Client: The target is a PEP-CTERM protein-sorting domain-containing protein from Methylobacillus: MKIPALGFMLSLAFASAASANTTISTLDDWDSSVSPFGTPETATYGQTITIGDKAQILESFSFILSDLSAAFTIEVGSWTGSRVGEILYASDPFKFVATSDYMEITAFPSVTLAANSQYVLYFTTSGIQDGVTSTNEWGFTPDEAYAGGTFVYLNNGNDRSQLTGADWRTNLGGDLAFTATLAPVPEPSIYGLMLVGVGLVGFAARRRIFR

The starting minibinder is: MSEEEKKEEIRRTIKQLAILVAKEAKKEGMTLEELLEVVREIAEVLDMDDDQKNLLLKFVTEIFSPLMAQ

The predicted pose of the binder on its target:
Amino acid sequence: MKIPALGFMLSLAFASAASANTTISTLDDWDSSVSPFGTPETATYGQTITIGDKAQILESFSFILSDLSAAFTIEVGSWTGSRVGEILYASDPFKFVATSDYMEITAFPSVTLAANSQYVLYFTTSGIQDGVTSTNEWGFTPDEAYAGGTFVYLNNGNDRSQLTGADWRTNLGGDLAFTATLAPVPEPSIYGLMLVGVGLVGFAARRRIFR
Amino acid sequence: MSEEEKKEEIRRTIKQLAILVAKEAKKEGMTLEELLEVVREIAEVLDMDDDQKNLLLKFVTEIFSPLMAQ
Repeated sequence: MKIPALGFMLSLAFASAASANTTISTLDDWDSSVSPFGTPETATYGQTITIGDKAQILESFSFILSDLSAAFTIEVGSWTGSRVGEILYASDPFKFVATSDYMEITAFPSVTLAANSQYVLYFTTSGIQDGVTSTNEWGFTPDEAYAGGTFVYLNNGNDRSQLTGADWRTNLGGDLAFTATLAPVPEPSIYGLMLVGVGLVGFAARRRIFR
Repeated sequence: MSEEEKKEEIRRTIKQLAILVAKEAKKEGMTLEELLEVVREIAEVLDMDDDQKNLLLKFVTEIFSPLMAQ
């Protein structure tokens, strides 16, 4: 099945504004680490960010960490100045094989972030009962490498209600070693093409017993 | 809009498409090989040229590996 088109790239050129992605990164300033992260006490580590004058898609973000064997979720929430207001994205719980090497863990939330607003990018072990205690180190810079946000954490143990119900801690300052890629919000016509792509994946998955 | 700006916009759109198809494939439990077969079909349906198709395949490969680790 083909969609008759004038040309994929020509259609996009008419629909899109000339805007570039924005990348936030503290990786060049990474010179230390912070720990421990995980249940039973400090179940939540995060980095706040600030969105400028235009709404943007959070395409991806990453943190740098080692030795994390506990299961966790990758999440994004609005930031009230002291806590999560609304959880906008949460992965399924997962864990990976822990190593002593630092690893870059990348999430792809693809959520829209409003202009002139703050958000927190975070991992949490809260609400996950795998019984594993993890030692880990997160890449960190105690300097204020990113002026638009700070490292934050919460000693919420297994109580997820505290993400939105309790003030997170900001007293250590600094920033996590992280990246975030922000993209312009797509024009409506582009979403149609994306629905076709996602739909073809879903259709193929249901039919793959013949393949 | 300059040619460089057009190339970046196209690249950005292809990357956003790659993210969405990789996330759907993870949800469906597909292997990378199964996904890449479907991505070639997507490129055909959307009438992509060879450069666009190759870029889509590249991004899907780069995104799917970390997603599967999650």

Consultant: Every structure and outcome here is a prediction, and none rests on binding measurements.

Client: What does Q16Y+A25E do? Binder Q16 lightly touches target E59, P186, M194 and their neighbors, and A25 grazes target V201.

Consultant: Predicted binding is far weaker, with no reliable placement of the binder. Tyrosine may be too bulky, or glutamate may suit the nonpolar valine poorly. The starting design remains our template.

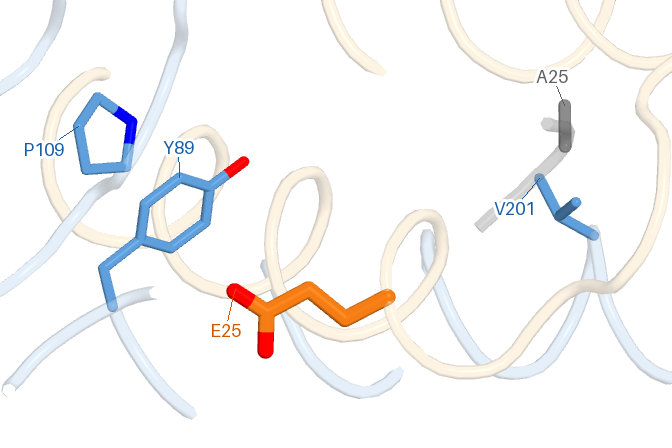
A25E overlaid on the template's pose near target Y89, P109 and V201, with the old side chain gray, the new orange and target residues blue. Here and below, any dashes link polar atoms that lie close in one sampled model; the description keeps to bonds found in a majority of the models.

Client: And E9G+V21S? E9 brushes target A17, while V21 rests against target G197 and V201.

Consultant: This mutant is far inferior by the score. G9 still brushes A17, but S21 only skims target V198 and V201. Despite new contacts elsewhere, binder L17 and V38 lose their packing. Serine probably fills the nonpolar site poorly, and glycine may loosen the first helix.

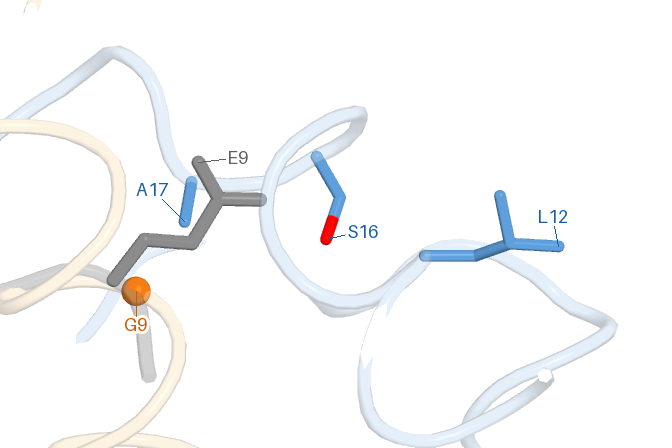
E9G beside target L12, S16 and A17.

Client: What about K23V+A69P? K23 lies against target F108 and hydrogen-bonds to the F108 and P109 backbone. A69 grazes target F94, K95 and F96.

Consultant: The modelled interaction gets much weaker, and the pose is uncertain. Valine cannot make lysine's side-chain hydrogen bonds, and proline may disturb the third helix.

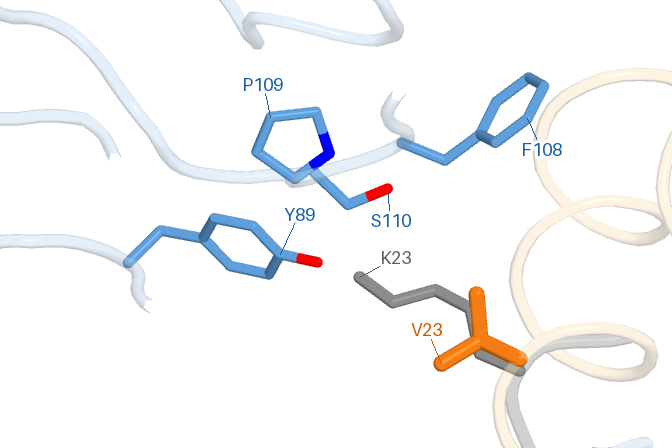
K23V overlaid on the template's pose near target Y89, F108, P109 and S110.

Client: How does K23P+L35V fare? It replaces that same lysine, plus a leucine just reaching target V201.

Consultant: It is predicted to destabilize the complex greatly, leaving no dependable pose. Proline removes the lysine's amino group and probably kinks the first helix, though L35V may contribute.

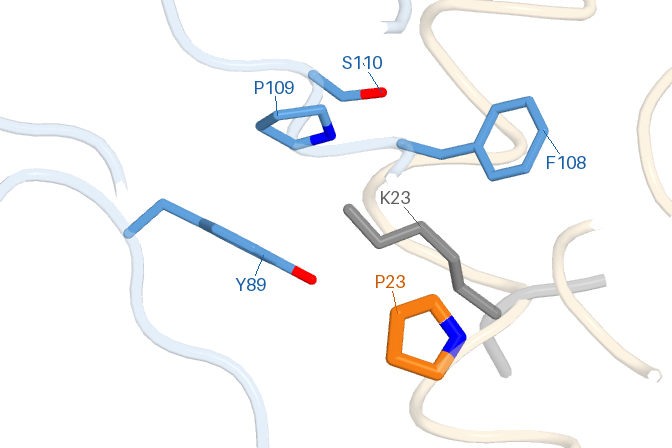
K23P overlaid on the template's pose near target Y89, F108, P109 and S110.

Client: And R12V+A69K? R12 hydrogen-bonds to the backbone of target S19 and contacts target N21, A183 and P184. A69 sits lightly near target F94.

Consultant: Predicted binding is weaker. V12 keeps only P184, and K69 grazes F94. Binder E8 gains packing on target A20, and Q16 a hydrogen bond to P184's backbone, but these apparently cannot replace arginine's reach.

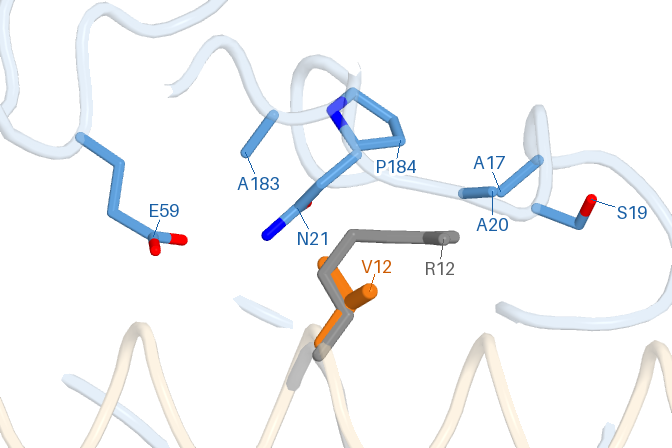
R12V among target S19, N21, A183 and P184.

Client: What happens with L17E+E44A? L17 nestles against target M194, and E44 hardly meets target K2.

Consultant: The mutant is predicted to bind much more weakly, without a settled position. Putting a charge against the target's hydrophobic helix is a plausible cause.

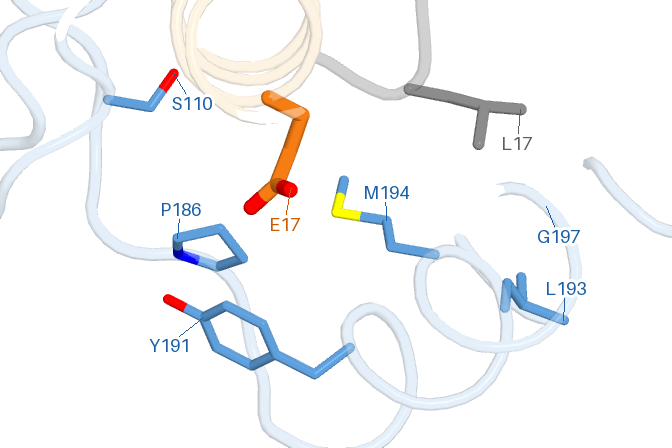
L17E overlaid on the template's pose near target L193, M194 and G197.

Client: And E9L+A69F, at the faint contacts with target A17 and F94 to F96?

Consultant: It is far inferior by the score, and its placement is unreliable. The old contacts are too slight to explain why.

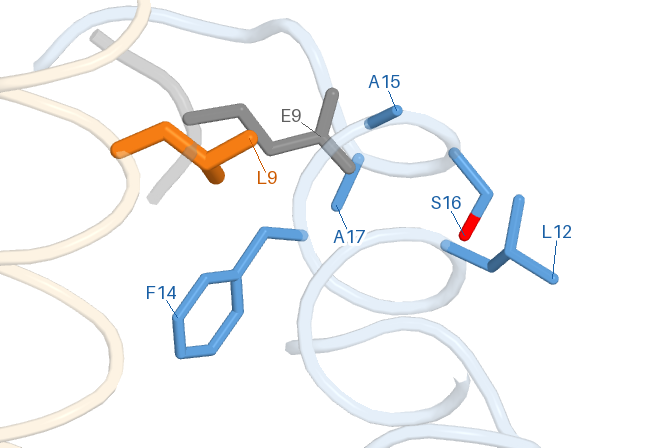
E9L near target L12, F14 and A17.

Client: What of R12A+Q16M? R12 bonds to the backbone of target S19, and Q16 skims target P186 and M194.

Consultant: The modelled interaction gets far weaker, and no clear pose emerges. Like valine, alanine cannot make arginine's hydrogen bond, which may matter, but methionine's effect is not separable.

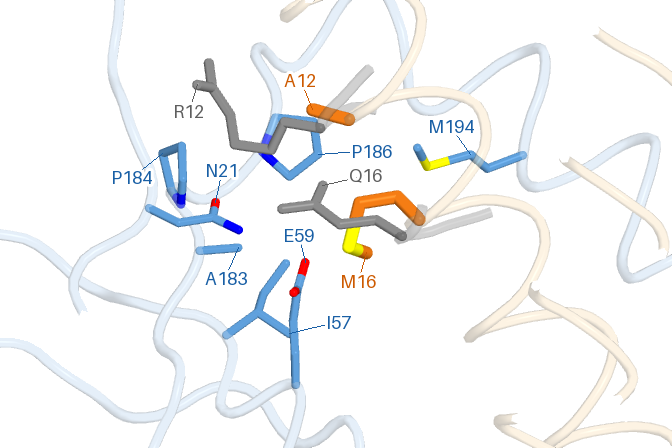
R12A+Q16M near target N21, P184, P186 and M194.

Client: How about L17D+E37F? L17 meets target M194, while E37 has no lasting target contact.

Consultant: Predicted binding is much weaker, with the binder's position unresolved. Both acids tried at 17 accompany large losses, suggesting that this site needs a nonpolar side chain.

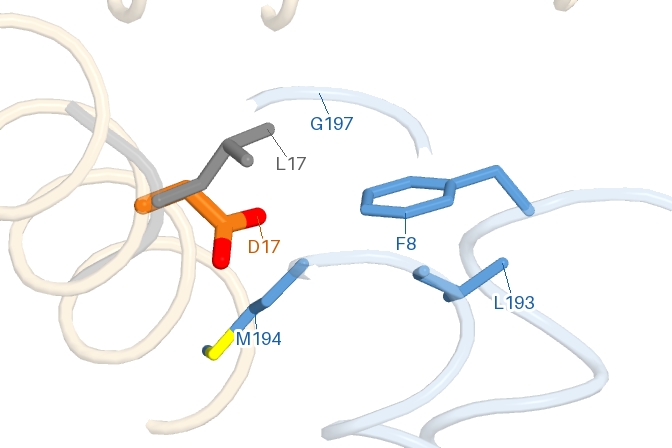
L17D overlaid on the template's pose near target F8, L193, M194 and G197.

Client: And K23W+E28S? K23 holds the target's F108 loop. E28 lies against target A205, with its backbone hydrogen-bonded to target R208.

Consultant: The pair is predicted to destabilize the complex severely, and the pose is doubtful. Tryptophan probably cannot reproduce lysine's backbone bonds, while serine offers less packing surface.

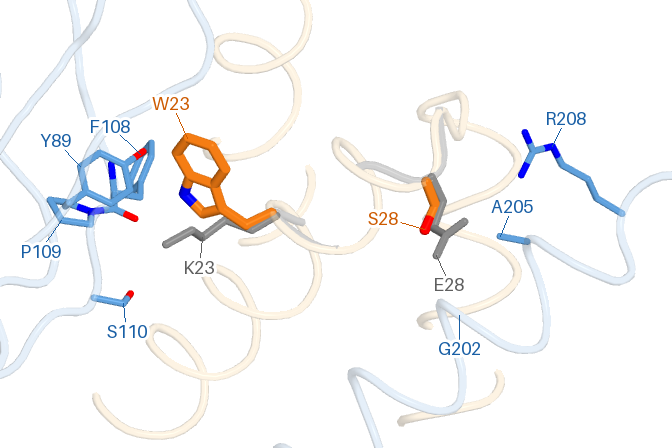
K23W+E28S overlaid on the template's pose near target F108, P109, A205 and R208.

Client: What does G29T+E37Q do? G29, in a loop, grazes target R208, and E37 makes no steady contact.

Consultant: This mutant is predicted to bind far more weakly, with no trustworthy pose. Contacts don't explain it, though the turn may need glycine's flexibility.

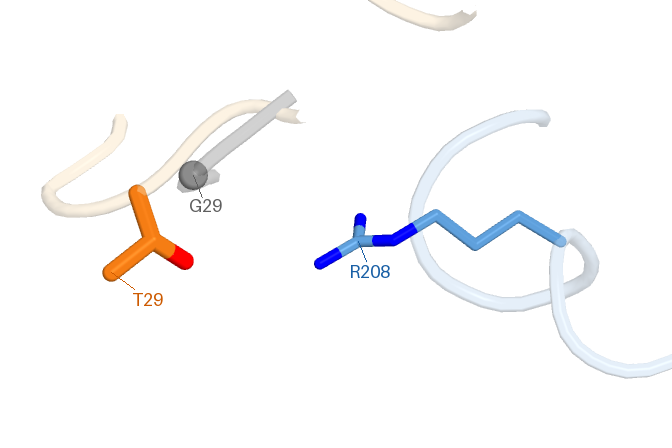
G29T overlaid on the template's pose near target R208.

Client: And E9K+Q16M? E9 brushes target A17, and Q16 skims target P186 and M194.

Consultant: Predicted binding is stronger, so this becomes the template. K9 forms a salt bridge with target E187, hydrogen-bonds to the backbone of target L12, and contacts L12, A15 and A18. M16 settles against P186 and M194, although binder R12 loses target A183. Complementary charge and nonpolar packing could both help. Since Q16M also appeared in a large loss alongside R12A, it is no guarantee by itself.

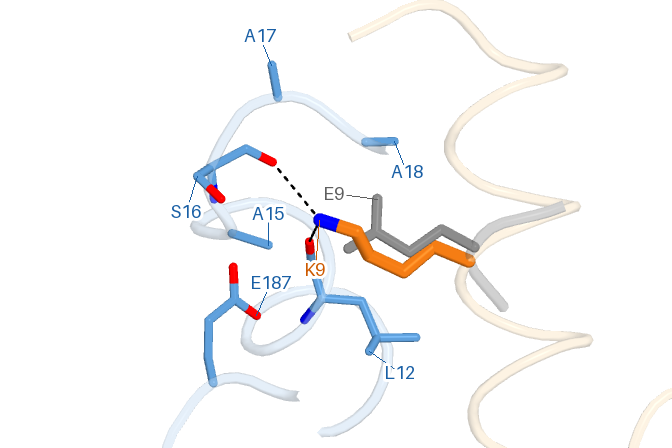
E9K near target L12, A15, A18 and E187.

Client: What about V21A+E44D? V21 sits against target G197 and V201, and E44 grazes target K2.

Consultant: It is far inferior to the new template by the score. D44 still grazes K2, but A21 scarcely reaches V201. Binder M30 picks up V201 and R12 regains target A183. As with serine, a smaller residue at 21 seems to leave the site underfilled.

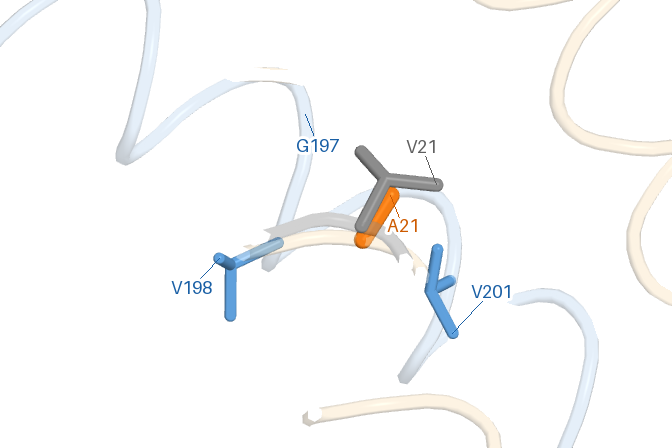
V21A beside target G197, V198 and V201.

Client: And T13I+P66Q? In the template, T13 contacts target L12, and P66 only brushes target F108.

Consultant: The modelled interaction gets stronger, and both mutations join the template. I13 packs against target L10 and I190, while Q66 hydrogen-bonds to target T106 and lies against F108. Binder K6 and K9 also gain target F14, and binder I10 gains target L10. Isoleucine plausibly extends the hydrophobic patch, and glutamine adds a polar anchor, but their shares are unknown.

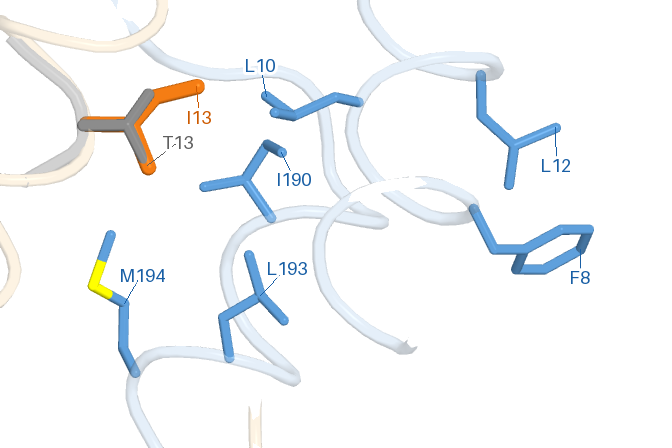
T13I among target L10, L12, I190 and M194.

Client: How does K15H+E41G fare? K15 rests against target E59, and E41 forms a salt bridge with target R207.

Consultant: It is predicted to bind more weakly. H15 hydrogen-bonds to E59 and binder G29 to target R208, but G41 has no lasting contact. Binder I10 loses target L10, and binder L46 and M48 lose target L6. The missing salt bridge and a looser second helix may be responsible.

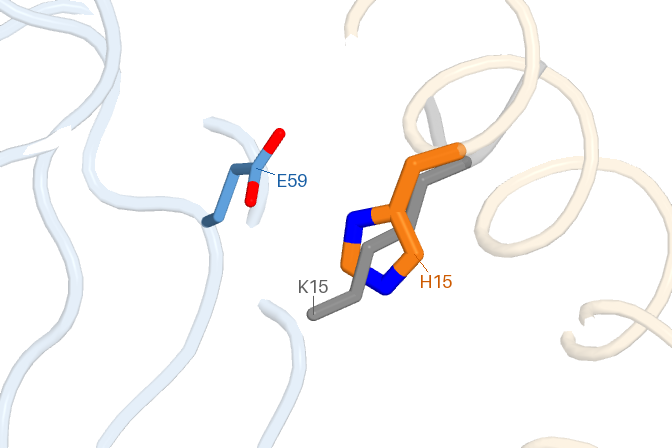
K15H beside target E59.

Client: And L20I+I63K? L20 leans on target M194, and I63 on target F108.

Consultant: Predicted binding is far weaker, with no dependable pose. Isoleucine's branching may fit poorly at 20, or lysine may spoil the nonpolar contact at 63.

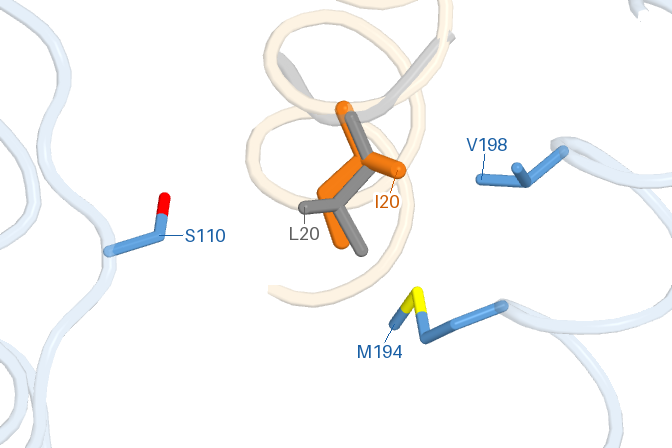
L20I overlaid on the template's pose near target S110, M194 and V198.

Client: What does I19P+I63M do? Both isoleucines contact target F108, and I19 also meets target E59.

Consultant: It is predicted to destabilize the complex greatly, and the placement is uncertain. Proline probably disrupts the first helix, so methionine at 63 cannot be judged separately.

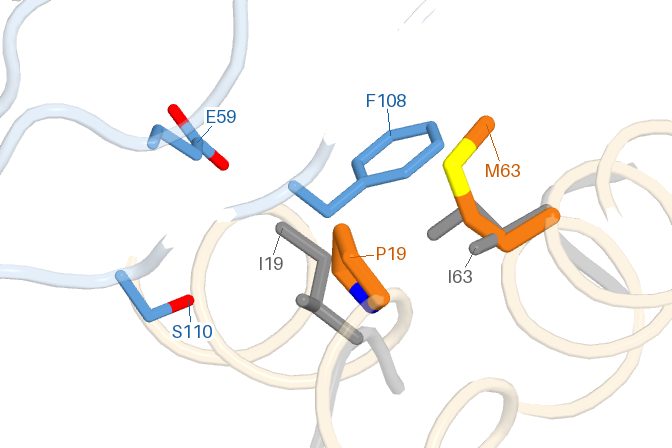
I19P+I63M overlaid on the template's pose near target E59, F108 and S110.

Client: Which design comes out best overall?

Consultant: The one carrying E9K+T13I+Q16M+P66Q. It is far superior to the start by the score, with a confidently predicted interface: MSEEEKKEKIRRIIKMLAILVAKEAKKEGMTLEELLEVVREIAEVLDMDDDQKNLLLKFVTEIFSQLMAQ

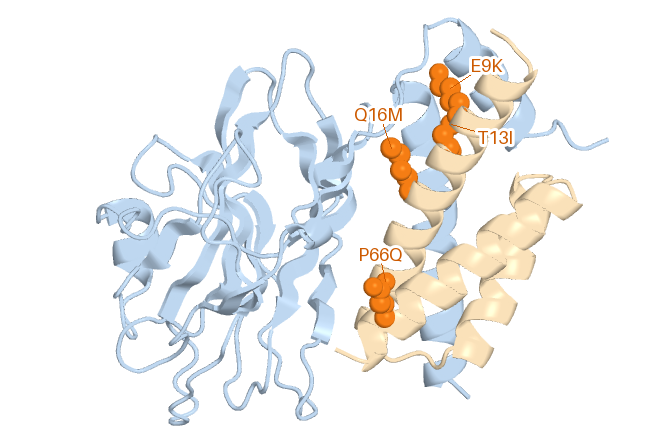
The final complex, with the target pale blue, the binder pale orange and side chains changed from the start as orange spheres.

Client: What does this target want from a binder?

Consultant: The predictions favor nonpolar side chains along the target's helix from I190 to A204, supplied by binder I13, M16, L17, L20, V21, V38 and I42. Binder I19 and I63 cover target F108. Around these patches, they favor long polar side chains: binder K9 pairing with target E187, E41 with target R207, and R12, K23 and Q66 hydrogen-bonding to target S19, the F108 loop and T106, respectively.

They disfavor acids at binder position 17, smaller residues at 21, replacing R12 or K23, and new prolines or glycines within helices. Because mutations always came in pairs, each single-position preference remains an inference.